# Shaping a minibinder interface on an Oscillibacter DUF6838 protein

A phenylalanine, the second of an adjacent pair in a target loop, sat where side chains from separate binder helices converged. The target was a DUF6838 family protein from an uncultured Oscillibacter species, possibly a single domain of it, and the binder was an 86-residue miniprotein. All structures and binding effects here were predicted by a model, and experiments might show otherwise.

Target sequence: MREGTILPADITGAVVERLKEAFPGEKVYTDLAPRDFERPSNMVELVKLGFDPLSHGMSGVELLYKVKITTFPAVDEVHASHLPVLDLRSLLVMGAFAAGYIRVKDRAPKVQSIEADTSFFDCAVVTLTLALTLDRADFVGPELYELMQNLELQVRVKKENDT

Starting binder: SYIGLISPEAAERLIRKYGRPYFEGKAPYLVSLAMRDELIQELIAAGRIEPDGEGKVSYADQLIIRQVLRELMAQAYREYKAEQAQ

Backbone model:
């Protein structure tokens, strides 16, 4: 039985949960860490969402999610990371996804690629590309439209309460 | 030293522009990112690194960037602490 439509937030949520398992006790921030963020920690951002209609199949689309994971080691008195620790953290982040897939509801998006960028002094960036095949109806069906309408209603109610 | 891969003028400018905001700002990782992006342009102009057609840098170039950044920030910290002592 399907657990419903897979939303972008479900993808980033699953990535967050894997990082919590790989880095026990550390905060995992979504989108942007607050200005006074903790170290050590990780931050997850969805930086690209796309899709590719599979061949001429009437029922399938492939969603591509590019997820940016910024890993923040502890820093020394000059605010620099210890480079061997930064390299190890980068490996641990990549290793959290070494199975080649993640579990999201009743689906298992495939890890299409994972790359590290260590061209920083106080963090490193790991970019994770996930591929998920969905039925076309799950992607563009009435269920998704209804969810959009519910979110718009929630925004309207929140605005009226804040005034 | 890696800081010598850019001109003394570029190093001074980067330290002056990004040092205090990094140590006093509320989002140092955003300052660090901006400094990195500007440093990358200096290293390209000096012929030290060569991004590909998509703007990606090789792992070897990543190591150059981070080592220059470390030396710049170490110097920025020393200057910041010296200013605090006055």
């Amino acid at each position: 039985m399907r657990e419903g439509t897979i939303l972008p937030a479900d993808i980033t949520g699953a990535v967050v949960e894997r990082l919590k398992e790989a880095f026990p006790g550390e905060k995992v921030y979504t989108d942007l860490a607050p200005r006074d963020f903790e170290r050590p920690s990780n931050m997850v951002e969805l930086v690209k969402l796309g899709f590719d209609p599979l061949s001429h199949g009437m029922s399938g689309v492939e969603l591509l999610y590019k997820v940016k994971i910024t890993t923040f080691p502890a820093v020394d008195e000059v605010h620099a990371s210890h480079l061997p620790v930064l390299d190890l953290r980068s490996l641990l982040v990549m290793g959290a996804f070494a199975a080649g897939y993640i579990r999201v509801k009743d689906r298992a998006p495939k890890v299409q690629s994972i790359e590290a960028d260590t061209s920083f002094f106080d963090c490193a960036v790991v970019t994770l590309t996930l591929a998920l095949t969905l039925d076309r109806a799950d992607f563009v069906g009435p269920e998704l439209y209804e969810l959009m309408q519910n979110l718009e209603l929630q925004v309207r109610v929140k605005k009226e309460n804040d005034t | 030293s890696y800081i010598g891969l850019i001109s003394p003028e570029a190093a001074e400018r980067l330290i002056r522009k990004y040092g205090r905001p990094y140590f006093e700002g509320k989002a140092p990782y955003l300052v660090s990112l901006a400094m990195r992006d500007e440093l990358i342009q200096e290293l390209i102009a000096a012929g030290r690194i060569e991004p590909d057609g998509e703007g990606k840098v090789s792992y070897a170039d990543q190591l150059i960037i981070r080592q220059v950044l470390r030396e710049l920030m170490a110097q920025a910290y020393r200057e910041y602490k010296a200013e605090q002592a006055q």

Each round made substitutions in the incumbent, the best binder so far, and was judged against it.

## Around the target's phenylalanine loop

Round 1 combined Lys26Glu with Arg36Glu and was predicted to destabilize the complex greatly. Binder Lys26 had rested against target Arg35, while Arg36, in helix 2, had formed a salt bridge with target Asp117, hydrogen-bonded to Ser119 and leaned on Phe120. The variant could not be placed reliably. Glutamate facing Asp117 would probably be repelled, but the two substitutions' effects could not be separated.

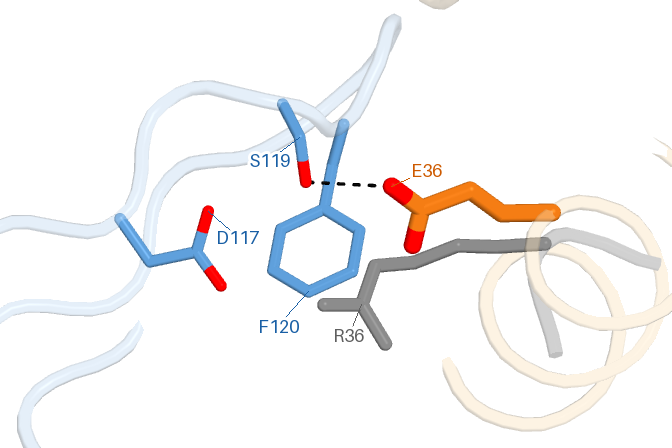
Arg36Glu, with the old side chain in gray, the new one in orange, and target Asp117, Ser119 and Phe120 in blue. Each close-up shows one of several predicted models, with close polar atoms joined by dashes; the text follows the consensus of the predictions, so the two can differ.

In round 2, Ile65Leu left predicted stability about the same. Either side chain at this helix 3 position touched target Ser119, and although binder Arg36 lost a hydrogen bond to that serine's backbone, the overall balance held. The starting design remained the incumbent.

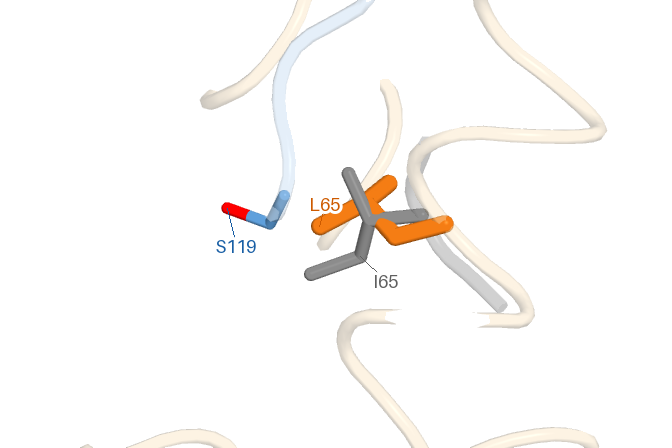
Ile65Leu beside target Ser119.

Arg66Thr, in round 3, was predicted to destabilize the complex and was dropped. From helix 3, the arginine had reached target Leu83, Thr118 and Ser119 and formed a salt bridge with Asp87. Threonine still touched Leu83 and bonded to the Thr118 backbone, but lacked the length and charge for the bridge. New contacts elsewhere, including a hydrogen bond from binder Tyr59 to target Asp87, apparently did not compensate.

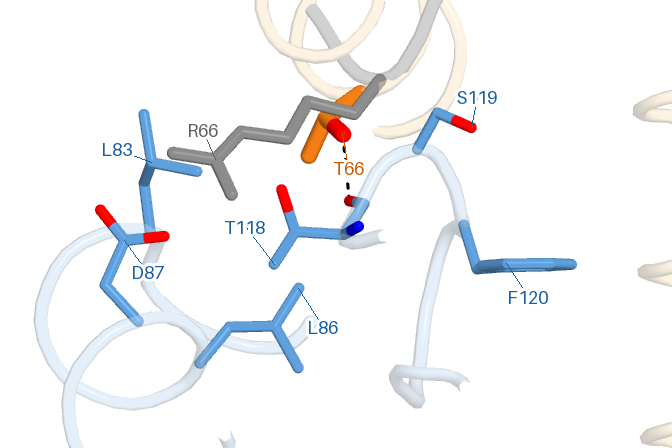
Arg66Thr among target Leu83, Asp87, Thr118 and Ser119.

Round 4 paired Leu33Arg with Arg70Ile, which together were predicted to stabilize the complex. In helix 2, Arg33 preserved leucine's contact with target Phe120 while adding a salt bridge to Glu45 and a hydrogen bond to target Thr70. In helix 3, Ile70 gave up a hydrogen bond to the target's Ser81 backbone but nestled against Ala80 as well as Leu83 and Phe121. Either the new charge pair or the nonpolar fit could have helped, and both substitutions entered the incumbent.

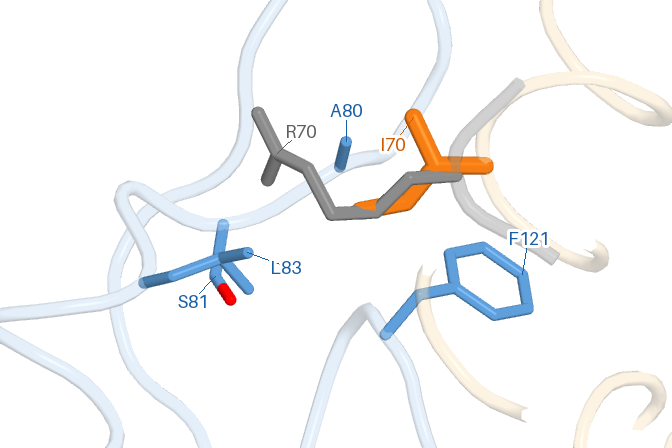
Arg70Ile with target Ala80, Ser81, Leu83 and Phe121.

Ile65Leu returned in round 5 and again made no appreciable difference to predicted stability. Contact with target Ser119 persisted, suggesting that either isomer fitted, while binder Tyr22 lost a hydrogen bond to target His79. Isoleucine stayed.

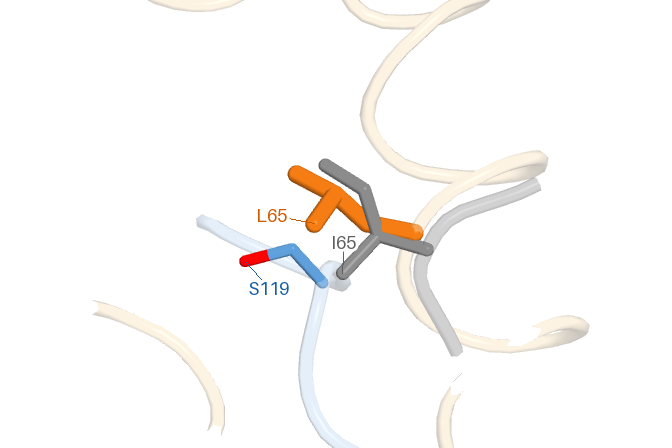
Ile65Leu next to target Ser119.

## The binder's loops and neighboring helices

Round 6 tried Lys56Arg, which was predicted to destabilize the complex. Both side chains at this loop position formed a salt bridge with target Glu115. Elsewhere, binder Arg66 lost contact with target Ser119, but the contacts offered no clear explanation. Lysine was retained.

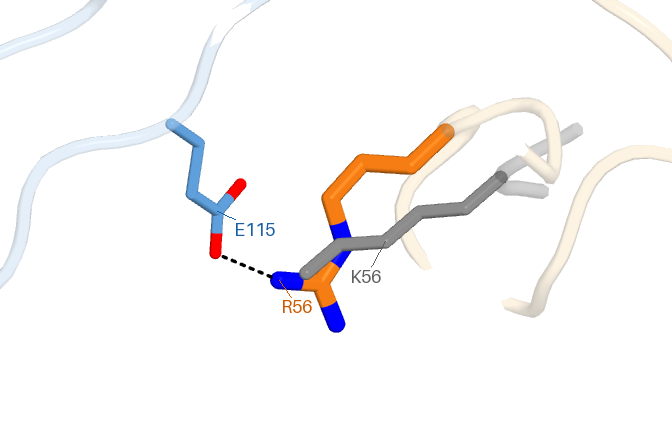
Lys56Arg opposite target Glu115.

Predicted stability was essentially unchanged by Ser32Val in round 7. The helix 2 serine had touched target Phe121 and hydrogen-bonded to Asp122, whereas valine lay against both Phe120 and Phe121. Added nonpolar contact may have offset the lost bond, and the incumbent stood.

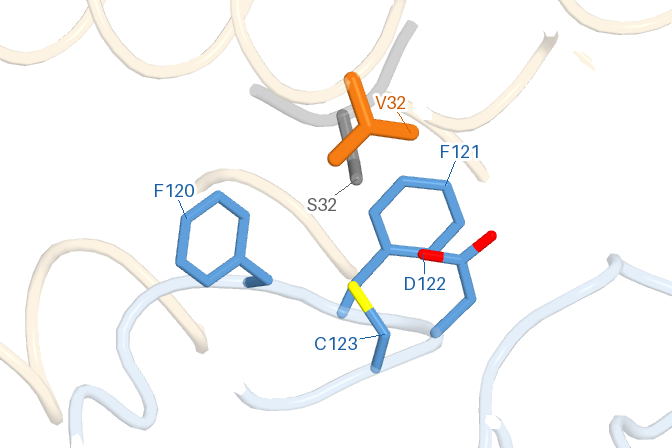
Ser32Val near target Phe120, Phe121 and Asp122.

In round 8, Tyr29Asp was predicted to destabilize the complex and was set aside. In the incumbent, this loop tyrosine lay against target Leu32, Ala33 and Phe37 and bonded to the Ala33 backbone. Aspartate touched only target Phe72. A carboxylate is costly to strip of water and probably suited this nonpolar patch poorly, despite a new bond from the binder's Glu24 backbone to target Arg35.

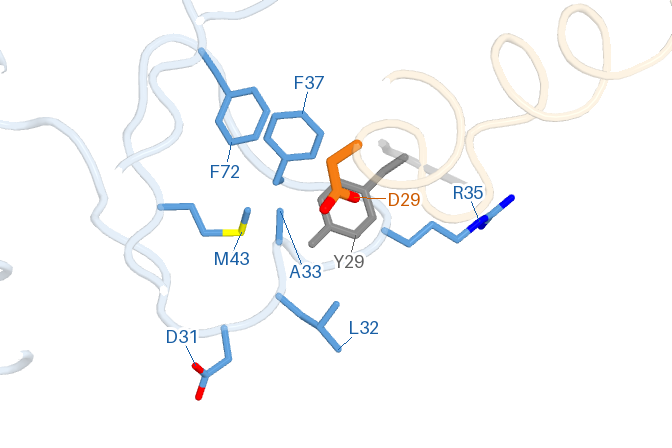
Tyr29Asp amid target Leu32, Ala33, Phe37 and Phe72.

Round 9 brought Ile65Val and Leu69Glu into helix 3, a pair predicted to destabilize the complex severely. Binder Ile65 had touched target Ser119, and Leu69 had met target Phe121. No dependable bound arrangement emerged, and neither substitution was kept. A negative charge against the aromatic ring was a plausible cause, although shortening position 65 might have contributed.

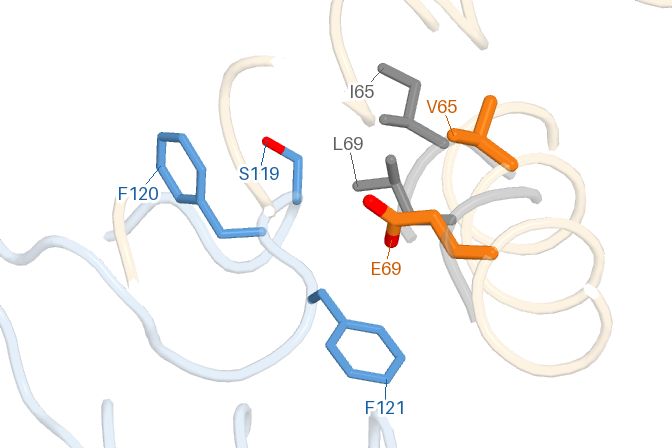
Ile65Val and Leu69Glu with target Ser119, Phe120 and Phe121.

Arg36Tyr, alone in round 10, was predicted to destabilize the complex sharply, so arginine stayed. It had engaged target Asp117, Ser119 and Phe120, and without it the binder's placement became uncertain. Tyrosine can pack and donate a hydrogen bond but cannot supply a positive charge. Consistent with round 1, this suggested that the pairing with Asp117 mattered.

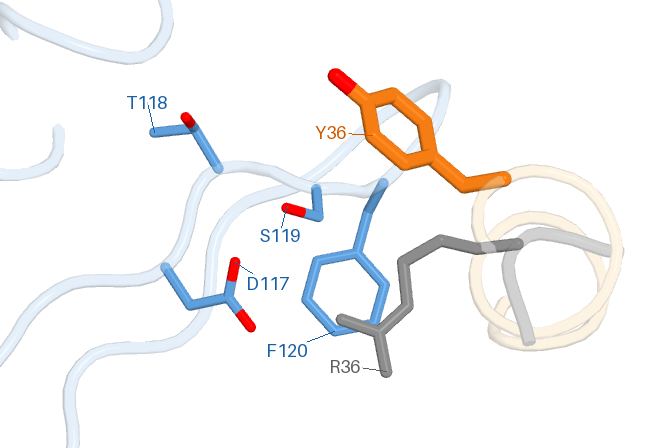
Arg36Tyr facing target Asp117, Ser119 and Phe120.

Round 11 tested Tyr29Val, which was predicted to stabilize the complex and joined the incumbent. Valine kept contact with target Leu32 and exchanged Ala33 and Phe37 for Phe72. Binder Leu30 also reached target Leu32, while binder Ser32 lost its bond to target Asp122. Given the aspartate result, smaller size alone seemed insufficient: the patch appeared to prefer something both compact and nonpolar.

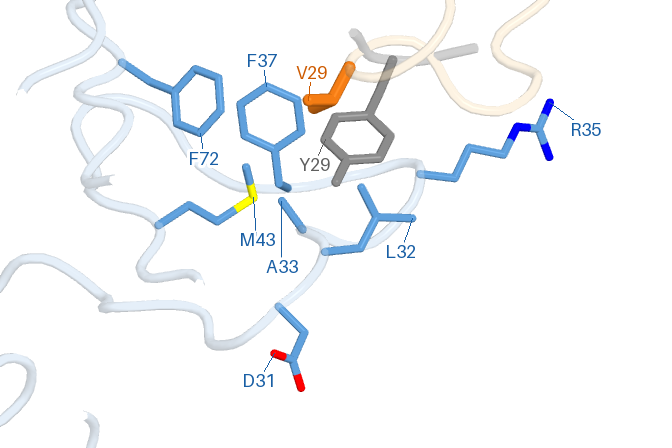
Tyr29Val amid target Leu32, Ala33, Phe37 and Phe72.

## Helix 1, the following loop and helix 3

With Tyr22Val, round 12 was predicted to stabilize the complex, and the substitution was carried forward. The helix 1 tyrosine had touched target His79 and Phe121 and hydrogen-bonded to His79 and Asp122. Valine kept only the His79 packing, but binder Ser32 now met target Phe120 and bonded to Asp122 and the Phe121 backbone. Removing the ring may have let Ser32 settle closer, outweighing contacts lost by binder Val29 and Arg66.

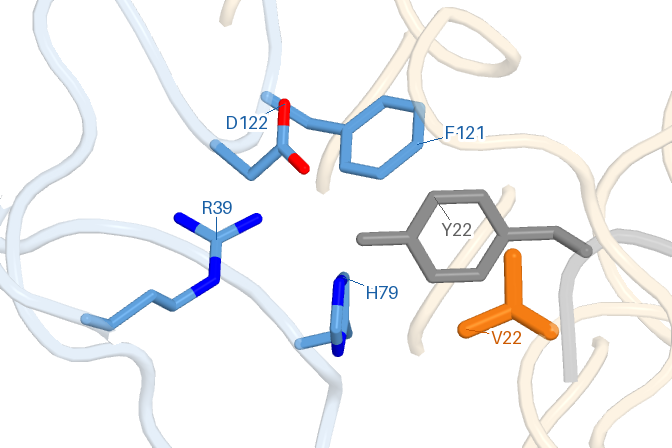
Tyr22Val beside target His79, Phe121 and Asp122.

Ala27Gly and Val29Ile came together in round 13 and were predicted to destabilize the complex strongly. Binder Ala27 had grazed target Arg35, whereas glycine made no lasting contact. Val29, by then against target Ala33 and Phe37, gave way to an isoleucine touching Arg35 and Phe37, and binder Leu30 and Arg36 lost packing. Extra bulk or flexibility could have displaced the loop. Both substitutions were discarded.

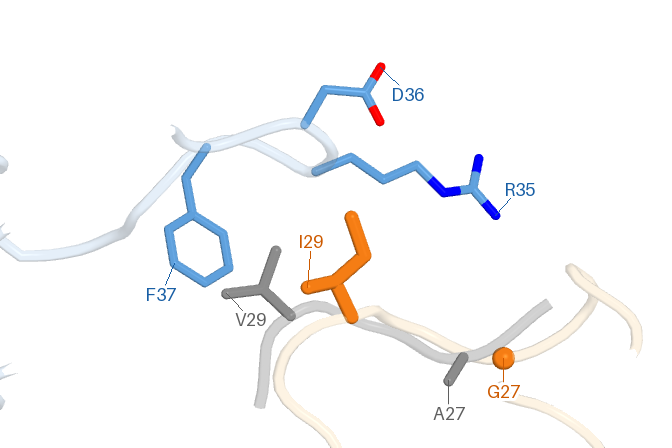
Ala27Gly and Val29Ile near target Arg35, Asp36 and Phe37, with the old binder superimposed on the new pose.

Round 14 joined Phe23Tyr in helix 1 to Gln62Met in helix 3, and a large destabilization was predicted. Tyr23 gained a hydrogen bond to the target's Val78 backbone but lost contact with His79. Met62 still touched target Asp117 and Ser119 but, lacking glutamine's amide, lost the hydrogen bonds to Thr118. Binder Arg36 and Ile70 also shed contacts. Either substitution could have been responsible, and neither was adopted.

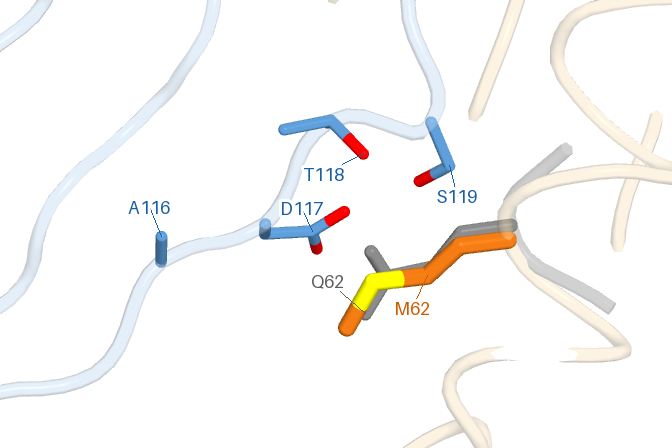
Gln62Met alongside target Asp117, Thr118 and Ser119.

Ala27Gly by itself, in round 15, left the modelled complex about as stable as before and was not retained. The glycine backbone bonded to target Arg35, while other contacts came and went. This pointed to Val29Ile, alone or combined with glycine, as the likely problem in round 13.

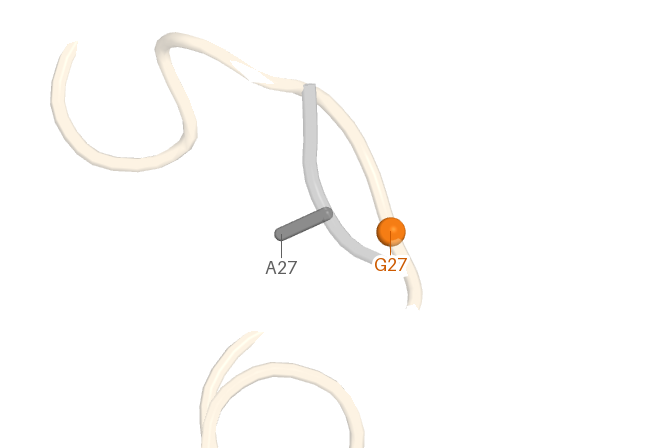
Ala27Gly, with no target residue near enough to be drawn.

Round 16 revisited Arg66Thr, now predicted to destabilize the complex greatly. In this incumbent, binder Arg66 hydrogen-bonded to target Ser81 and the Phe120 backbone and lay against Leu83 and Ser119. The threonine variant found no reliable placement, so arginine remained. The penalty exceeded that of round 3, perhaps because the interface had come to depend on arginine spanning two target loops.

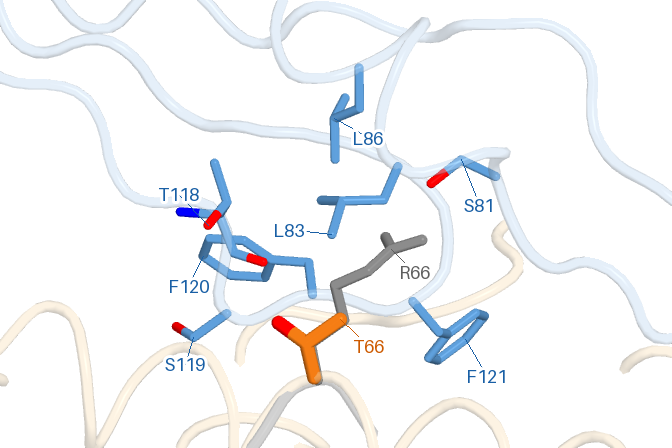
Arg66Thr with target Ser81, Leu83, Ser119 and Phe120, the variant superimposed on the earlier design's pose.

## The whole interface

The best design was the incumbent from round 12, carrying Tyr22Val, Tyr29Val, Leu33Arg and Arg70Ile. Its complex was confidently modelled and predicted to be far more stable than the starting one.

Final binder: SYIGLISPEAAERLIRKYGRPVFEGKAPVLVSRAMRDELIQELIAAGRIEPDGEGKVSYADQLIIRQVLIELMAQAYREYKAEQAQ

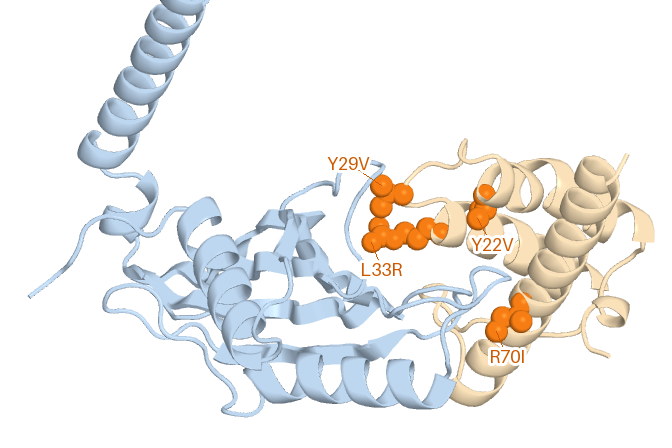
The final complex, with the target in pale blue, the binder in pale orange and side chains that differ from the start as orange spheres.

The predictions favored a binder that surrounded target Phe120 and Phe121 with nonpolar side chains, here Leu69, Ile70 and Met73, and flanked them with long polar ones. The clearest needs were binder Arg36 facing target Asp117 and binder Arg66 bridging the target's loops, with lysine preferred over arginine at binder position 56. Support for binder Arg33, Ile70, Leu69, Phe23 and Gln62 came only from paired substitutions and their contacts.

Compact, nonpolar valine was favored at binder positions 22 and 29, while positions 27, 32 and 65 tolerated modest single changes without benefit. The predictions argued against replacing Arg36 or Arg66 or putting aspartate at position 29 and, less certainly, against isoleucine at 29, an acid at 69 or losing the amide at 62.